Our target was an Activator of Hsp90 ATPase homolog 1-like protein from Reichenbachiella. The site lay mostly on helices and loops, bringing a stretch near the start of the chain together with its C-terminal end.

The target sequence was: MNTRPFAAEKISQTASFIIDENITLVFPLFDAFEERKWEPSWNPKLIYPETEVIEVGTTFSIDGDNKEPSCLWRVIQFDPASYFIQYFVSTRHRDWTISVKCESEAENTQTKVSVTYTFIGLTPEGNELNRTHINQMYQQDLQDWKQAIDNYLFAS

We began with this 86-residue helical minibinder: MSEFEEFLEELEELERRLEEFKKNPDSLEEGKEMFEIVRELVSELQRLKREGKVSEEEYAEAMARLIKAHKEILDLIHEVRRRLAQ

Every structure was generated by a model, and every effect on binding was predicted from those structures, not measured.

We start with H70D. The binder's His70, on helix 3, rested against the target's Leu25. This mutation was predicted to be strongly affinity-reducing. The model could no longer place the binder reliably, perhaps because a short, charged aspartate was a poor neighbor for leucine.

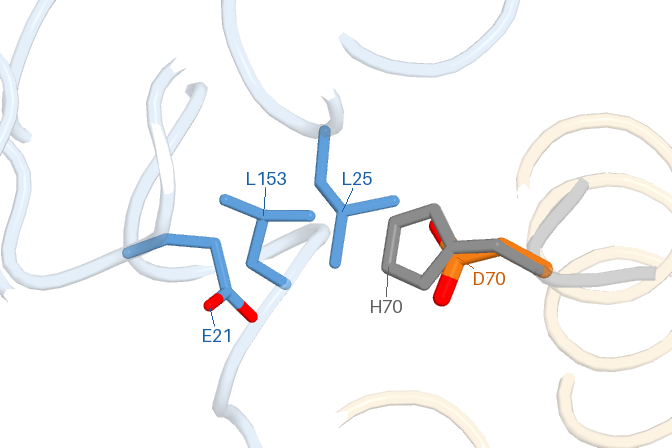
H70D is overlaid on the earlier pose near target Glu21, Leu25 and Leu153, with the old side chain gray, the new one orange and target residues blue. The close-ups each come from a single predicted structure, whose polar contacts are dashed; some don't hold up in repeat predictions, and the text doesn't count them.

K32T replaced a helix 2 lysine that lay against the target's Ser156. Relative to the running best, it greatly weakened the predicted association. Threonine kept no steady contact, and was probably too short to reach the target's terminus.

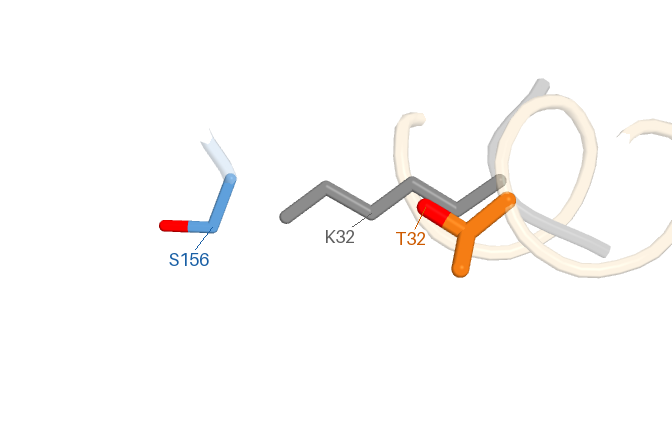
K32T is shown with target Ser156.

K71H changed a helix 3 lysine that formed a salt bridge with the target's Glu34. With it, the modelled binder appeared to bind far less tightly. No dependable pose emerged; histidine, shorter and mostly uncharged, presumably could not sustain that pairing.

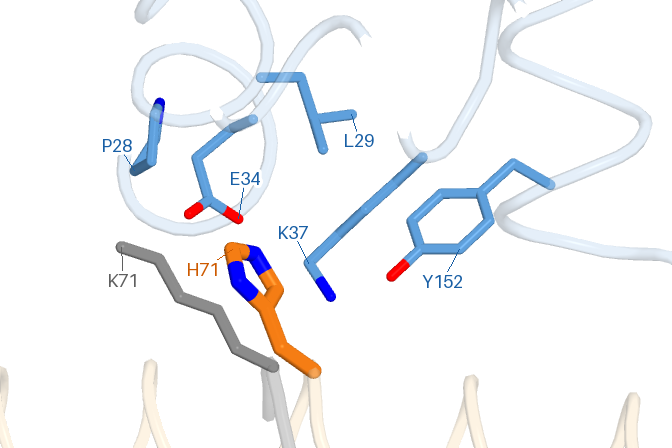
K71H is shown among target Pro28, Leu29, Glu34, Lys37 and Tyr152.

R81A took us to the end of helix 3, where arginine hydrogen-bonded to the backbone of the target's Ala155 and Ser156. Predicted binding trailed far behind the running best. The pose became uncertain, plausibly because alanine had neither the reach nor a side-chain hydrogen-bond donor.

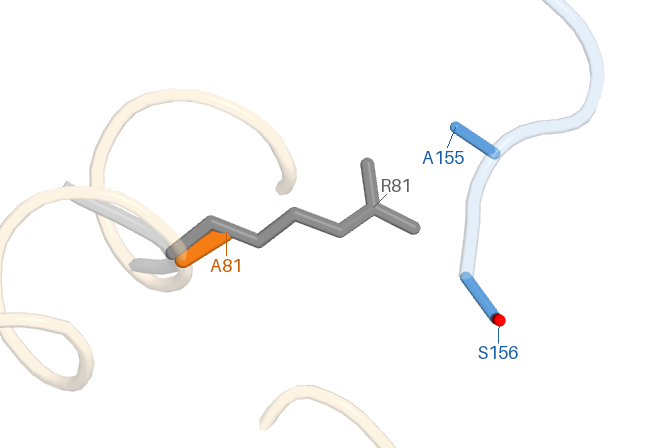
R81A is overlaid on the earlier pose beside target Ala155 and Ser156.

R81L exchanged the same arginine, which also leaned on Ala155, for leucine. The model suggested much lower affinity than before. Again the placement was unreliable, so hydrophobic bulk seemed no substitute for arginine's long, charged side chain.

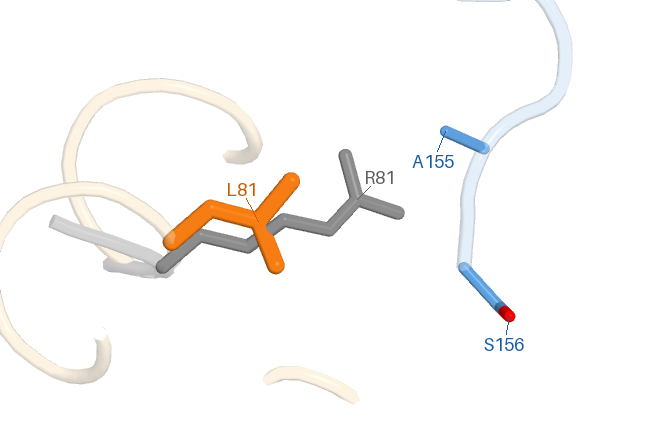
R81L is overlaid on the earlier pose beside target Ala155 and Ser156.

Next came R39Y, I67M, L74F and R81D together. Arg39, on helix 2, formed a salt bridge with the target's Glu21. On helix 3, Ile67 touched Pro28, Leu74 touched Tyr152 and Leu153, and Arg81 held the terminal backbone. The computed result was a large loss, with no convincing pose. Losing Arg81 might have sufficed, but the effects could not be separated.

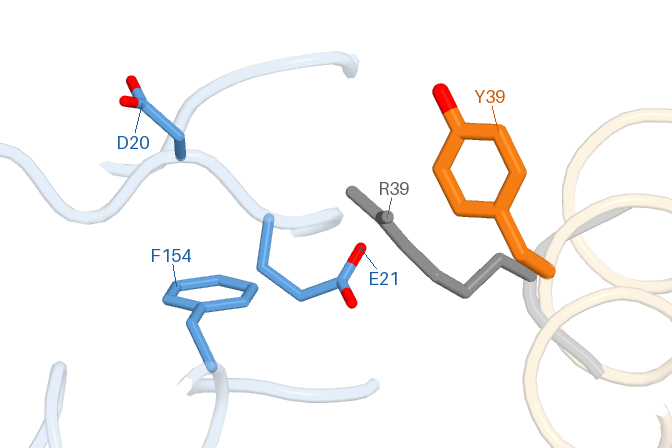
R39Y is overlaid on the earlier pose near target Asp20, Glu21 and Phe154.

M63N altered a helix 3 methionine lying against the target's Thr24. It was predicted to be affinity-enhancing, and became the running best. Asparagine only grazed Thr24, but on the binder's helix 2, Val42 now touched that threonine, Gln46 hydrogen-bonded to it, and Val38 met the target's Leu25. The smaller side chain may have let helix 2 settle closer.

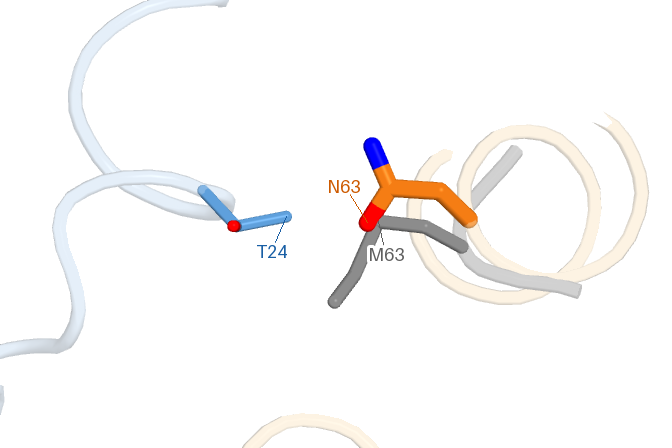
M63N is shown with target Thr24.

On that background we combined L28V, R39F, R50N and L74K. On helix 2, Leu28 had no steady contact, Arg50 brushed the target's Asn108, and Arg39 engaged Glu21 and the Asp20 backbone. Leu74 lay against Tyr152 and Leu153. Relative to the running best, the predicted association weakened sharply, and the pose was unresolved. Removing a salt bridge and putting charge into a hydrophobic contact were both plausible causes.

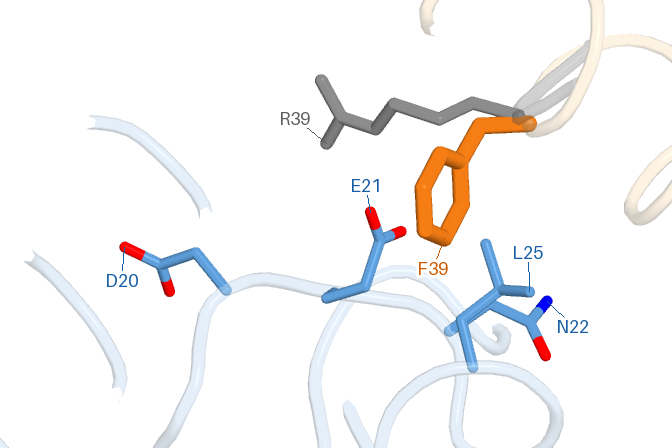
R39F is overlaid on the earlier pose near target Asp20, Glu21, Asn22 and Leu25.

R39Y then appeared alone, replacing the arginine that held the target's Glu21 and Asp20 backbone. The modelled binder appeared to bind much less tightly, and had no well-defined placement. This acidic patch apparently wanted a positive charge, which neither aromatic replacement offered.

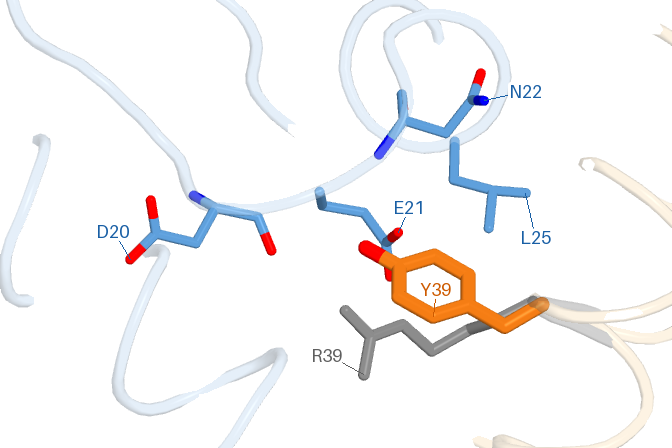
R39Y is overlaid on the earlier pose near target Asp20, Glu21, Asn22 and Leu25.

I67F changed the isoleucine that now sat against the target's Thr24 and Pro28. Predicted binding fell well short of the running best. The model found no trustworthy arrangement; a rigid ring may have been too large where isoleucine fitted.

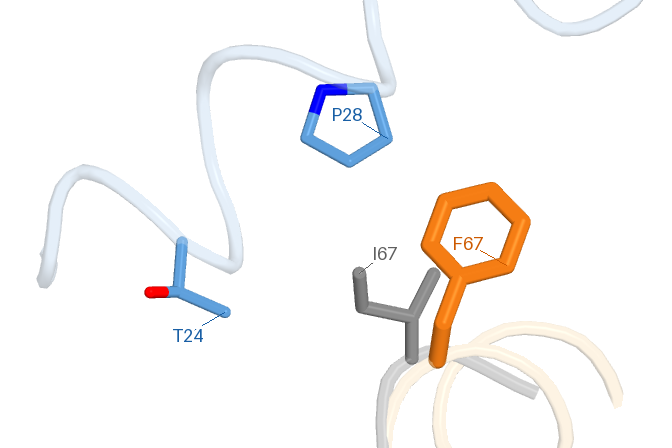
I67F is overlaid on the earlier pose beside target Thr24 and Pro28.

F35Y added a hydroxyl to a helix 2 phenylalanine that only skimmed the target's Glu21, Leu153 and Phe154. The model suggested higher affinity than before, and this became the running best, alongside M63N. Tyrosine hydrogen-bonded to Glu21, likely turning a marginal contact into a useful one.

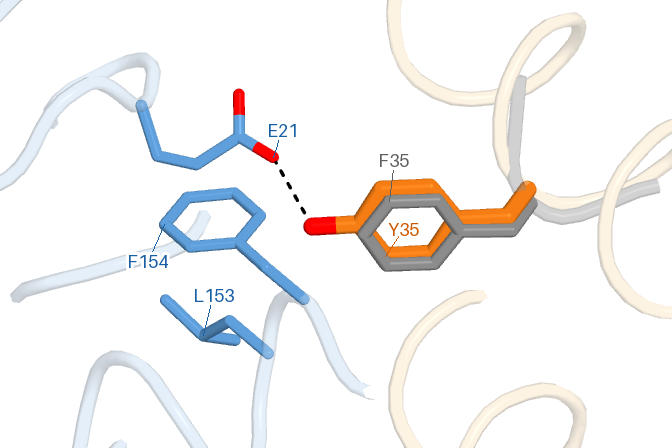
F35Y is shown with target Glu21, Leu153 and Phe154.

S55D changed a binder loop serine with no lasting target contact. The computed result was approximate parity with the running best, which we kept. Aspartate made no steady contact either, consistent with a position away from the interface.

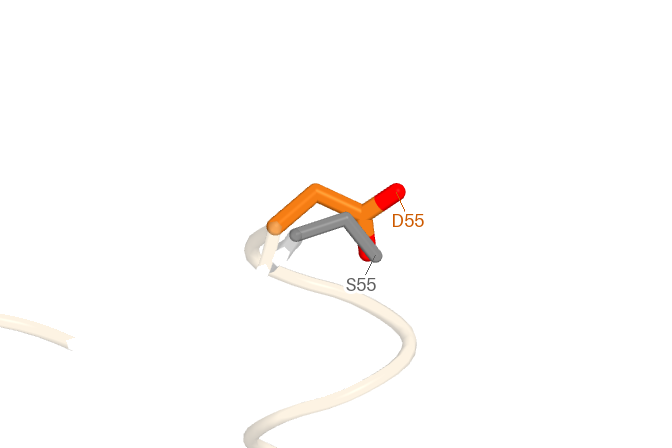
S55D is shown with no target residue close enough to draw.

M34L replaced a helix 2 methionine that did not consistently touch the target. It was predicted to be roughly affinity-neutral, and was not carried forward. Leucine also stayed off the target, and presumably filled much the same role within the binder.

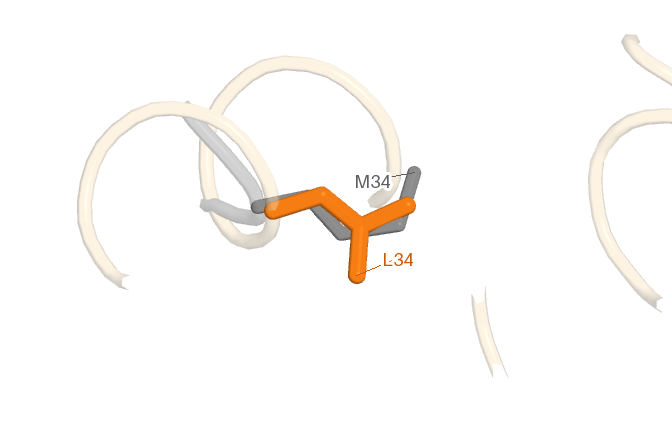
M34L is shown with no target residue close enough to draw.

We then had K32R, R50Y, D75N and R81F. Lys32 touched the target's Ser156, Arg50 grazed Asn108, Asp75 on helix 3 formed a salt bridge with Lys37, and Arg81 contacted Ala155 and Ser156. Relative to the running best, these greatly weakened the predicted association, leaving the pose in doubt. The lost charges at 75 and 81 were reasonable suspects, though this variant isolated neither.

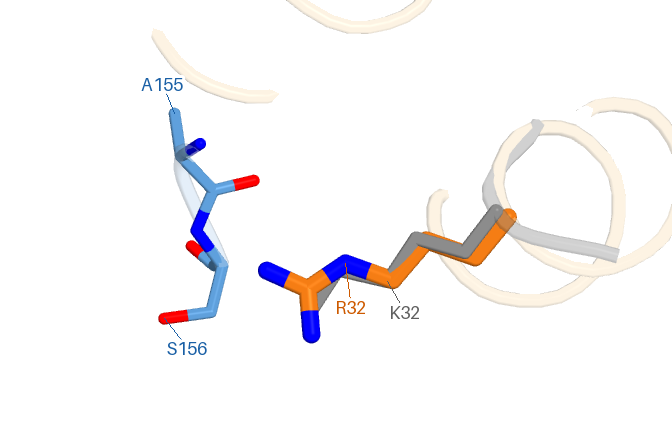
K32R is overlaid on the earlier pose beside target Ala155 and Ser156.

Another variant combined L28K, Y59S, I67Q and D75Q. Leu28 lightly touched the target's Ser156, and Tyr59, on helix 3, skimmed Thr24. Ile67 lay against Thr24 and Pro28, while Asp75 paired with Lys37. The modelled binder appeared to bind far less tightly, and could not be positioned with confidence. Losing hydrophobic packing and a salt bridge might explain this, but no single mutation could be blamed.

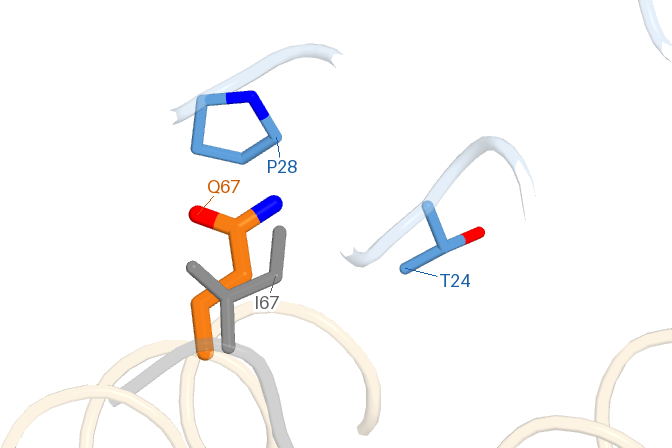
I67Q is overlaid on the earlier pose beside target Thr24 and Pro28.

D26T, K32Y, Y35R and S55D also came together. The loop residues Asp26 and Ser55 had no steady contacts, Lys32 touched the target's Ser156, and Tyr35 hydrogen-bonded to Glu21. Predicted binding surpassed the running best, and all four were kept. Both loop positions stayed off the target, while Tyr32 preserved the Ser156 contact. Arg35 left Glu21 to hydrogen-bond with the backbone of Leu153 and Ala155 and lie against Phe154. The binder's Arg39 also gained the Leu153 backbone and Phe154. Arginine suits exposed backbone carbonyls, so a firmer hold on the target's tail was a likely explanation, although Y35R was never tested alone.

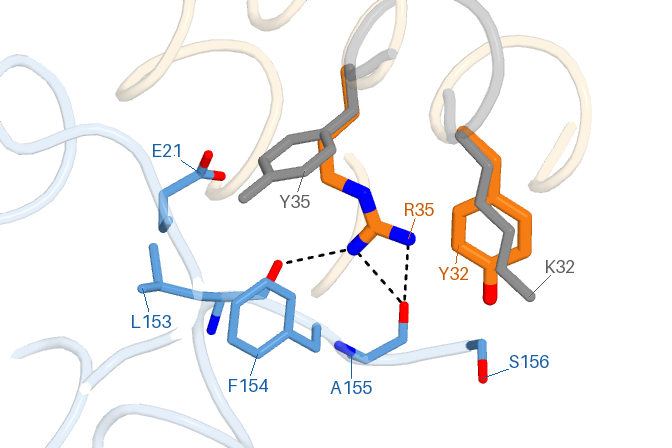
Y35R and K32Y are shown with target Glu21, Leu153, Phe154, Ala155 and Ser156.

That was the best design overall, carrying D26T, K32Y, F35R, S55D and M63N. It had a confidently modelled interface and was predicted to bind far better than the start.

Its sequence was: MSEFEEFLEELEELERRLEEFKKNPTSLEEGYEMREIVRELVSELQRLKREGKVDEEEYAEANARLIKAHKEILDLIHEVRRRLAQ

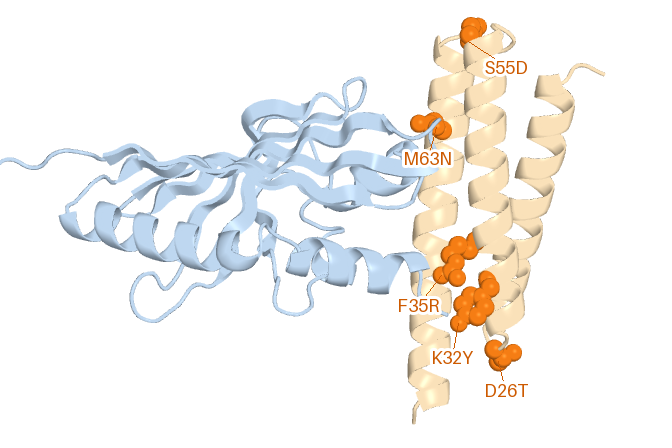
The final complex is shown with the target pale blue, the binder pale orange and side chains that differ from the start as orange spheres.

So what did this target want? The predictions favored a hydrophobic center, with the binder's Val38, Val42 and His70 against the target's Leu25, Ile67 against Thr24 and Pro28, and Leu74 against Tyr152. They favored a smaller residue at 63, with the binder's Gln46 hydrogen-bonding to Asn22 and Thr24. Around that center, charges were complementary: binder Arg39 met Glu21, Lys71 met Glu34, and Asp75 met Lys37, although position 75 was never changed alone.

At the target's tail, the predictions favored a long or large side chain at binder position 32, arginine at 81, and a hydrogen-bond donor at 35, with arginine in the best design. The binder's His78 also held the Tyr152 backbone, but went untested. The changes to avoid were an acid at 70, a bulky ring at 67, a short residue at 32, and loss of the positive side chains at 39, 71 or 81.